Biochemist: The target is an HTH HARE-type domain-containing protein from Clupeocephala, possibly just one domain of it: MKDKQKRKKERTWAEAARMVLENFSDAPMTPKQILHVIQTKGLKEMRGTAPLACLVTMLHSQVRGDRVKNSIFFKLPGRMSLFTLKVL

The starting minibinder is: SIEEVERLFEELEDRFNRGEDMEEAVERLIRALERLAGGREAVYFPIEIAEYIREYIQLGDRAEVAGFLAFLRRMLADVRRMIEAEENN

Folding the sequences together gives this model.
């Protein structure tokens, strides 16, 4: 009977990335660096088989097109994909 | 051209599905994307994804390659729509 209740909410990729950039970073980070911290700190369960592709897909969706206005993420200008949180 | 990019992407996918060597195919795709860009920032993200594919081919991580291929396919569909919109003006 225990654990039939679905009380656990799985953390999204966006929430995990926010936690990394907010709590475990003092500089902008690449997606690979963000994923490494997510994995070592256990911030999201790795149920899928392509975690970096999932993370990259989320980050790029948040920093392009009409979603940019409502996103908490900022991609630094330049060739290297470095992400940080928008200044409050 | 977008048609050339699409043909090269299909070849890359076919090689992936058959377990064949992909390194030359991904290099051709990257070069075709760079030619298509011509200053279009909308093509820079597809180039970045193709560069991830190149890297993970070398690392032998088929799951990540599959994920990036799926994402790149969607991005190329967006690029085609953008180019078609430009040509109708």
């Amino acid at each position: 009977m225990k654990d039939k209740q679905k009380r656990k909410k799985e953390r999204t990729w966006a929430e995990a990335a926010r936690m990394v950039l907010e709590n475990f970073s003092d500089a902008p980070m690449t997606p690979k660096q963000i994923l490494h911290v997510i994995q070592t700190k256990g911030l999201k369960e790795m149920r899928g088989t392509a975690p970096l592709a999932c993370l990259v897909t989320m980050l790029h969706s948040q920093v392009r097109g009409d979603r940019v206005k409502n996103s908490i993420f900022f991609k630094l200008p330049g060739r290297m994909s470095l992400f940080t949180l928008k200044v409050l | 051209s977008i048609e050339e990019v699409e043909r090269l992407f299909e070849e890359l996918e076919d090689r992936f599905n058959r377990g064949e060597d992909m390194e030359e195919a991904v290099e051709r795709l990257i070069r075709a994307l760079e030619r298509l860009a011509g200053g279009r920032e909308a093509v820079y993200f597809p180039i970045e994804i193709a560069e991830y594919i190149r890297e993970y081919i070398q690392l032998g991580d088929r799951a990540e390659v599959a994920g990036f291929l799926a994402f790149l396919r969607r991005m190329l569909a967006d690029v085609r729509r953008m180019i078609e919109a430009e040509e109708n003006n």

How does it sit on the target?

Structural biologist: All structures and outcomes here are computed predictions, unverified by measurement. From binder helix 3, F45 rests against target H60, R64 and K75, and E48 hydrogen-bonds to target H60 and S81. Binder Y52 covers target L52 and V56, Y56 meets target K32 and L52, and E55 forms a salt bridge with that lysine.

From helix 4, A63 touches target T49, F68 lies on target L52, A53 and V56, and F71 meets target T57. Binder E64 sits against target A50 and L52 and hydrogen-bonds to the backbone of L52 and A53. This design is our first incumbent, the best so far, against which a variant is judged.

Biochemist: Is it correct to say that F68Y outperforms the incumbent?

Structural biologist: No, it is predicted to underperform badly. The phenylalanine covers a nonpolar patch, target L52, A53 and V56, while the tyrosine variant has no reliable placement. The added hydroxyl probably lacks room or a hydrogen-bond partner.

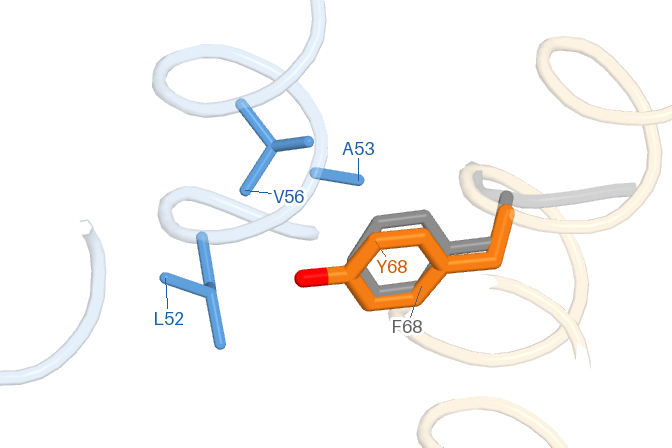
F68Y near target L52, A53 and V56, with the old side chain gray, the new one orange and target residues blue. Dashes in these pictures mark polar contacts in a single prediction; the description keeps to bonds found in a majority of the models.

Biochemist: After E64R, does the binder bind more or less avidly?

Structural biologist: Far less avidly, by prediction, and its position becomes uncertain. Glutamate can accept hydrogen bonds from the backbone amides of target L52 and A53. Arginine, a positively charged donor, presumably cannot replace it.

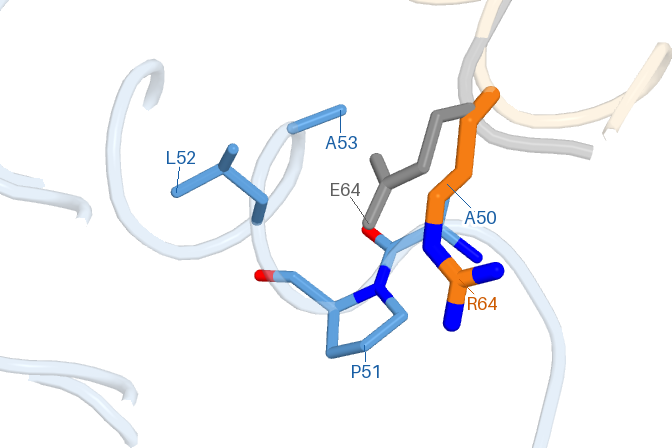
E64R beside target A50, P51, L52 and A53.

Biochemist: How would you tag E48K with F71L: better, worse or tie?

Structural biologist: Worse, by a large computed margin, with no dependable pose. Lysine reverses the charge of the residue bonding to target H60 and S81, and leucine removes the ring on target T57. Either could be responsible.

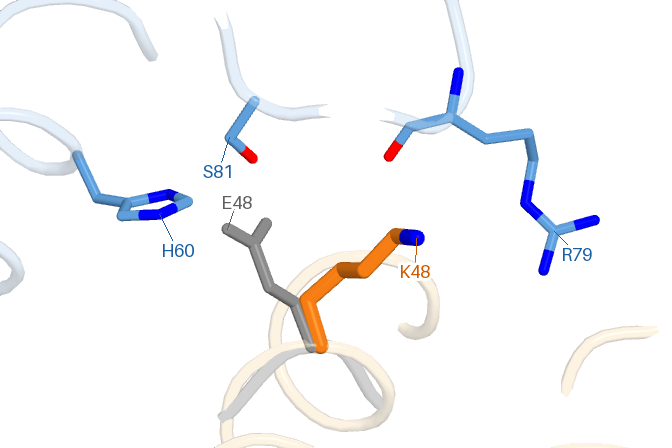
E48K overlaid on the earlier pose, near target H60, R79 and S81.

Biochemist: Does E64F weaken or strengthen binding?

Structural biologist: It greatly weakens predicted binding, and no clear arrangement emerges. A ring might cover target A50 and L52, but it cannot make the backbone hydrogen bonds, which suggests that packing alone is insufficient here.

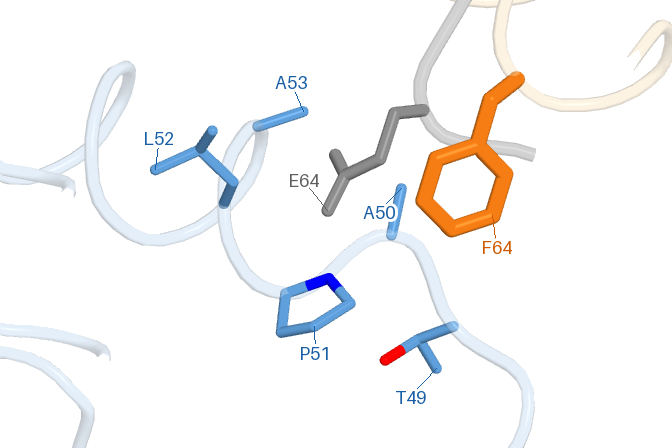
E64F with target residues T49 through A53.

Biochemist: Does F45Y impair binding?

Structural biologist: No, it improves modelled binding, and this variant becomes the incumbent. Phenylalanine touches target H60, R64 and K75, while tyrosine keeps only K75. A hydroxyl may suit these polar neighbours, but the contacts don't explain the gain.

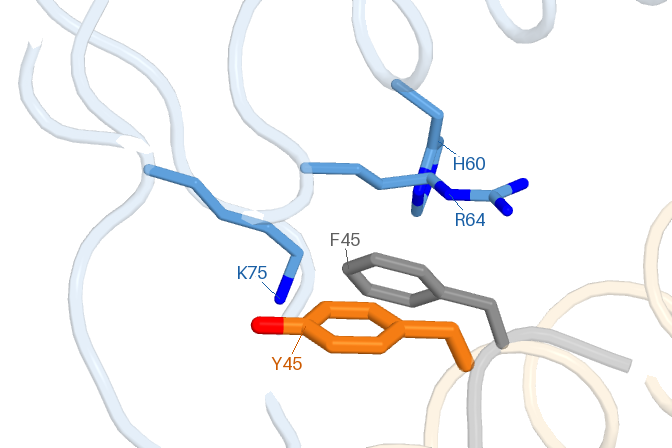
F45Y among target H60, R64 and K75.

Biochemist: Does G67L with D78L outperform the incumbent?

Structural biologist: No, it is predicted to fall far short and cannot be placed confidently. Binder G67 just grazes target A53, where leucine may crowd the interface, and D78L removes the charge that pairs with target R64. Their effects can't be separated.

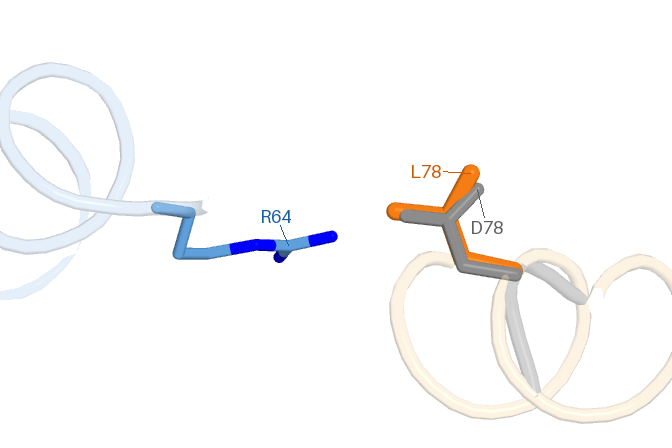
D78L overlaid on the earlier pose, beside target R64.

Biochemist: With F68N and R74P, is binding more or less avid?

Structural biologist: Much less avid, the prediction suggests, with no settled pose. Asparagine seems too small and polar for target L52, A53 and V56. Binder R74 only brushes target T57, but proline there could distort helix 4.

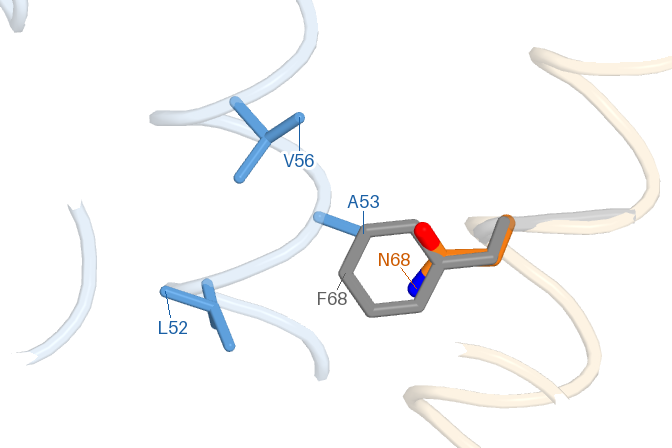
F68N overlaid on the earlier pose, near target L52, A53 and V56.

Biochemist: Better, worse or tie for Y52N with R74S?

Structural biologist: Worse, as modelled. Tyrosine's packing against target L52 and V56 dwindles to a faint touch on L52, and serine loses the marginal contact with target T57. A salt bridge appears between binder E34 and target R79, but apparently cannot compensate. The missing ring is a plausible cause, though it isn't isolated.

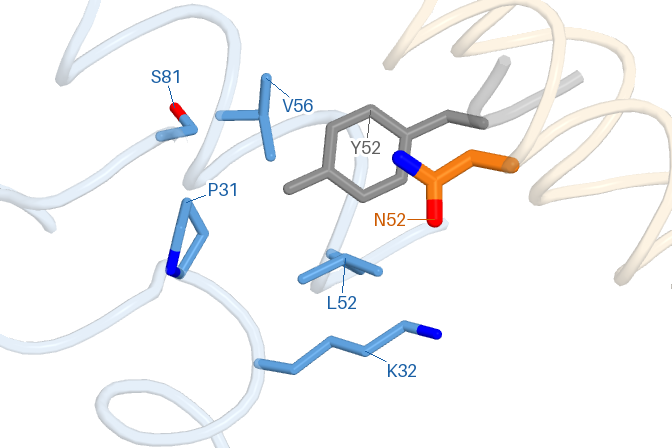
Y52N among target P31, K32, L52, V56 and S81.

Biochemist: Does F68V strengthen or weaken the interaction?

Structural biologist: It is expected to weaken it sharply, leaving no trustworthy pose. Valine is nonpolar but probably too short to span target L52, A53 and V56, and it is less comfortable in a helix.

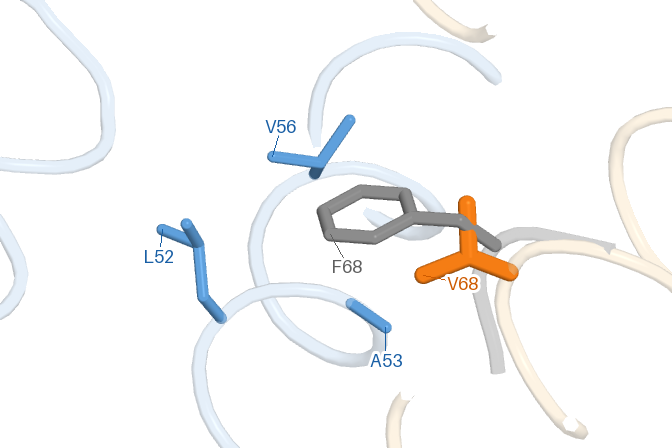
F68V overlaid on the earlier pose, facing target L52, A53 and V56.

Biochemist: Do R7E and E64Q together impair binding?

Structural biologist: Yes, predicted binding is severely impaired. Binder position 7, in helix 1, has no lasting target contact either way. Glutamine at 64 retains target A50 and the backbone bond to A53, but loses both packing and bonding to target L52. Trading one acceptor oxygen for a donor group could explain that, although an indirect effect of R7E remains possible.

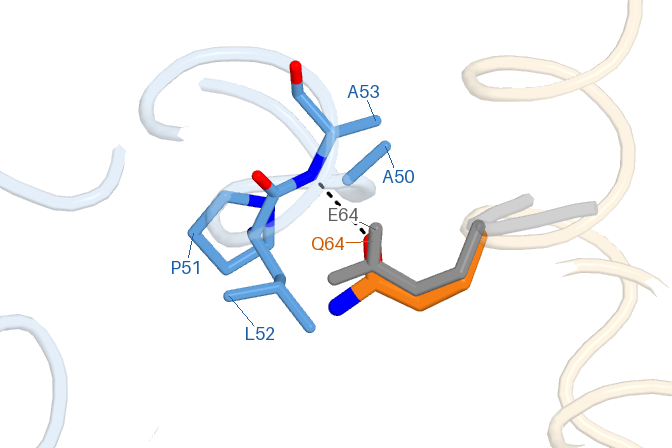
E64Q beside target A50, P51, L52 and A53.

Biochemist: Is it fair to say that F71Y with D78S outperforms the incumbent?

Structural biologist: Yes, it is predicted to, and both changes carry forward alongside Y45. Tyrosine at 71 keeps the incumbent's packing on target T57 and H60 and adds a hydrogen bond to H60, while serine gives up the salt bridge to target R64. Elsewhere, binder E34 pairs with target R79, Y45 reaches target V63, and I49 meets target H60. The new hydrogen bond may help, but this comparison can't assign credit.

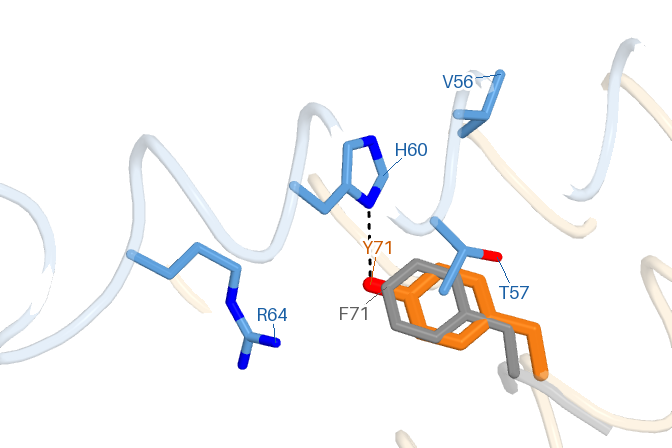
F71Y near target V56, T57, H60 and R64.

Biochemist: After Y45D, does it bind more or less avidly?

Structural biologist: Far less avidly in the prediction, with its placement unresolved. The incumbent's ring lies across target H60, V63, R64 and K75. Despite the positive charges nearby, a small acid apparently cannot replace that broad surface.

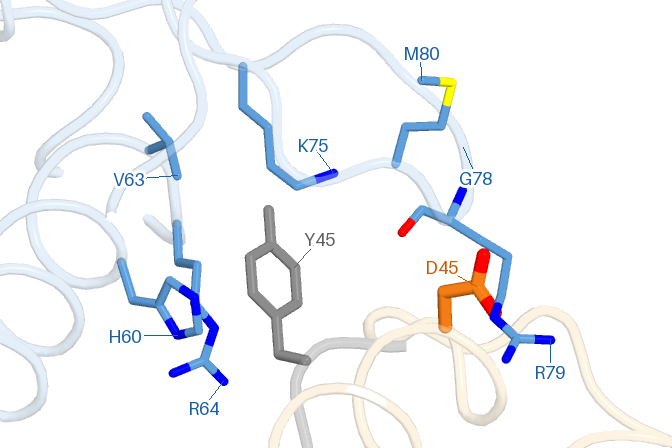
Y45D overlaid on the earlier pose, with target residues including H60, V63, R64 and K75.

Biochemist: Which tag fits Y44A with Y71M: better, worse or tie?

Structural biologist: Worse, and the computed drop is large. Alanine abandons the contact of binder Y44 with target G78 and R79. Methionine lies against target V56, T57 and H60 but loses the hydrogen bond. Binder E34, Y45 and E48 also lose, respectively, the bridge to target R79 and packing on target V63 and S81. Both changes may contribute.

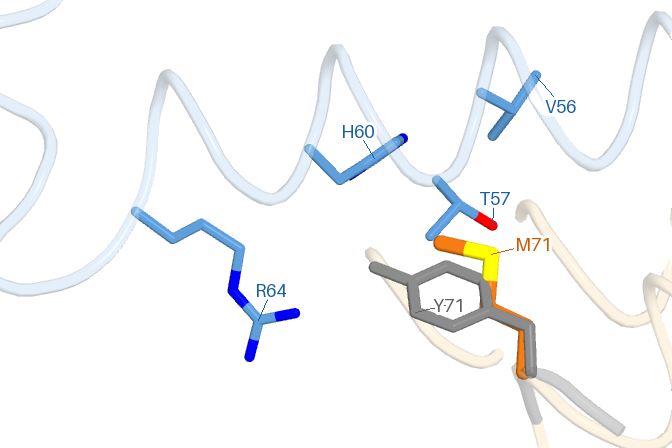
Y71M near target V56, T57, H60 and R64.

Biochemist: Does Y45F with S78D weaken or strengthen binding?

Structural biologist: It strengthens predicted binding, making this the incumbent, with Y71 retained. Phenylalanine keeps tyrosine's partners, target H60, V63, R64 and K75. Aspartate restores the salt bridge to target R64, and binder M75 now leans on that arginine too. This hints at the acid's value, but the changes come together.

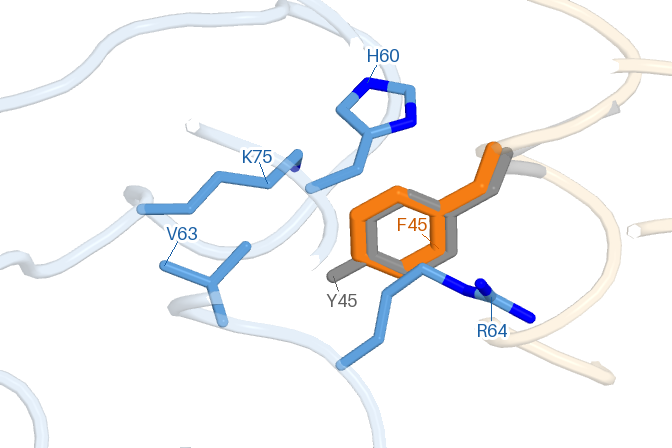
Y45F among target H60, V63, R64 and K75.

Biochemist: Is binding impaired by Y52H?

Structural biologist: Yes, modelled binding suffers. Tyrosine lies against target K32, L52 and V56, which the smaller, more polar histidine hardly reaches. Packing also disappears between binder E48 and target S81, and between binder M75 and target R64. The site seems to need the larger ring.

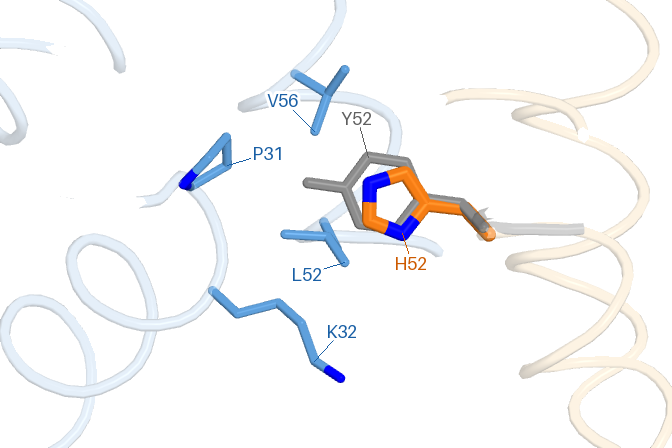
Y52H among target P31, K32, L52 and V56.

Biochemist: Would you say Y56H outperforms the incumbent?

Structural biologist: No, predicted performance is about on par, so the incumbent stays. Tyrosine's packing on target L52 fades to a light touch with histidine, suggesting that this contact contributes little.

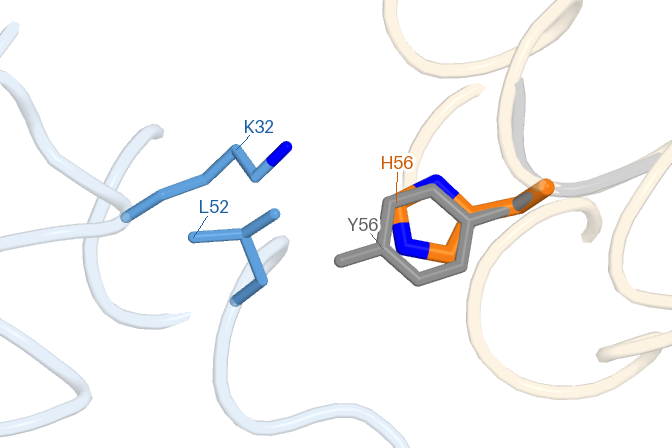
Y56H beside target K32 and L52.

Biochemist: Is binding more or less avid after E34Y and Y52V?

Structural biologist: Much less avid, as computed, with no convincing pose. E34Y removes the helix 2 charge that pairs with target R79, and valine probably cannot reach across target K32, L52 and V56. That fits the other smaller replacements for binder Y52, without isolating the cause.

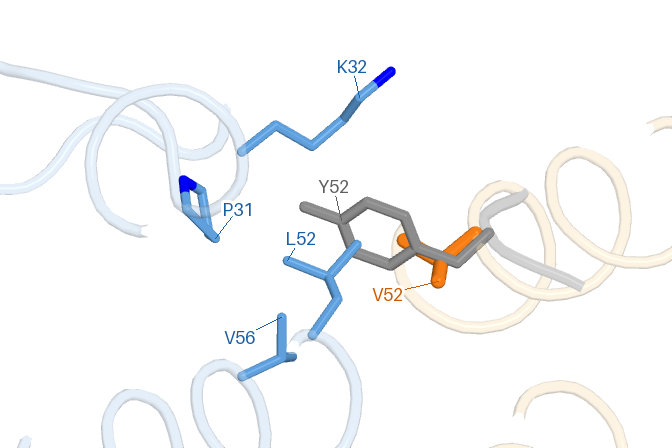
Y52V overlaid on the earlier pose, near target P31, K32, L52 and V56.

Biochemist: And E41N with F68W: better, worse or tie?

Structural biologist: Far worse by prediction, and the binder can't be reliably positioned. Shortening binder E41 may break its hydrogen bond to the backbone of target G78. Tryptophan may be too bulky for target L52, A53 and V56, where phenylalanine seems closely fitted. Either could matter.

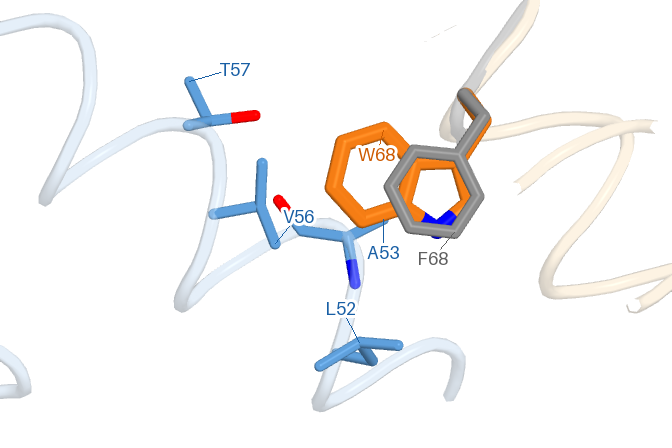
F68W overlaid on the earlier pose, near target L52, A53, V56 and T57.

Biochemist: Do E64S and D78N strengthen or weaken binding?

Structural biologist: They weaken modelled binding greatly. Serine merely skims target A50 and loses both backbone bonds, while asparagine gives up the bridge to target R64. Binder F68 also loses target V56, and M75 loses target R64. Binder E41 gains a salt bridge to target K75 and I47 meets target R79, but these apparently cannot make up for the two acids.

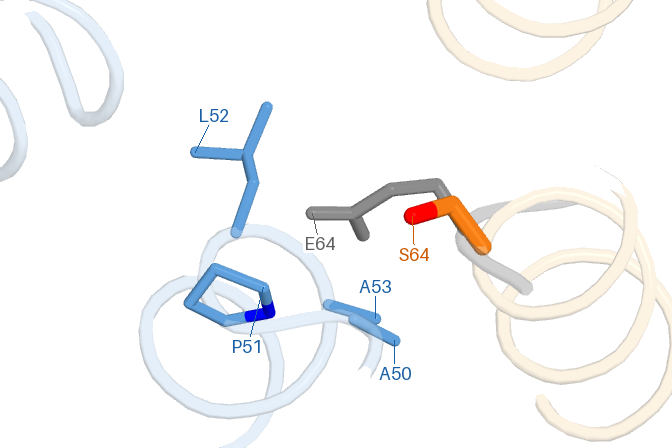
E64S beside target A50, P51, L52 and A53.

Biochemist: Which design is best overall?

Structural biologist: The predictions favor the incumbent left by Y45F and S78D: SIEEVERLFEELEDRFNRGEDMEEAVERLIRALERLAGGREAVYFPIEIAEYIREYIQLGDRAEVAGFLAYLRRMLADVRRMIEAEENN

Those changes restore starting residues, so it differs from the start only by F71Y. It ranks far above the start, with a confidently predicted interface, and that comparison does isolate the change. Binder Y71 rests on target T57 and H60 and hydrogen-bonds to H60 and R64, plausibly explaining the gain.

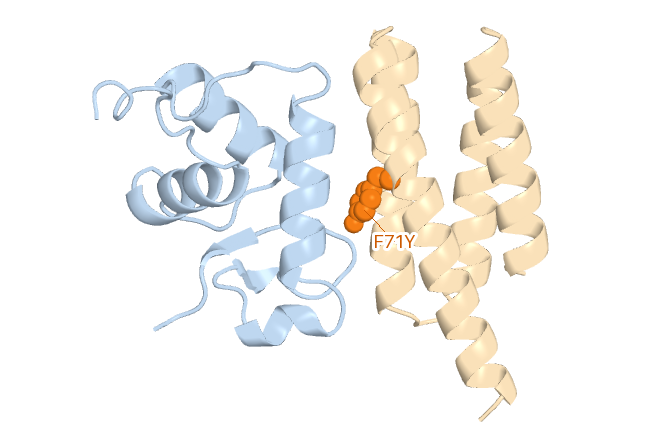
The final complex, with the target pale blue, the binder pale orange and the F71Y side chain as orange spheres.

Biochemist: So what does this target want from a binder?

Structural biologist: On helix 4, the predictions favor glutamate at 64 for the backbone of target L52 and A53, phenylalanine at 68 for the adjoining nonpolar patch, and tyrosine at 71 for target H60 and R64. On helix 3, they favor tyrosine at 52 across target K32, L52 and V56, and phenylalanine or tyrosine at 45. Binder position 56 tolerates histidine.

They also lean toward keeping binder Y44 and the acids E34, E41, E48 and D78, which face polar and positively charged target surface, though that evidence comes only from paired changes. They disfavor replacing binder E64, altering the size or polarity of F68, and shrinking the rings at 45 and 52. Less certainly, they argue against bulk at binder position 67 and proline within helix 4.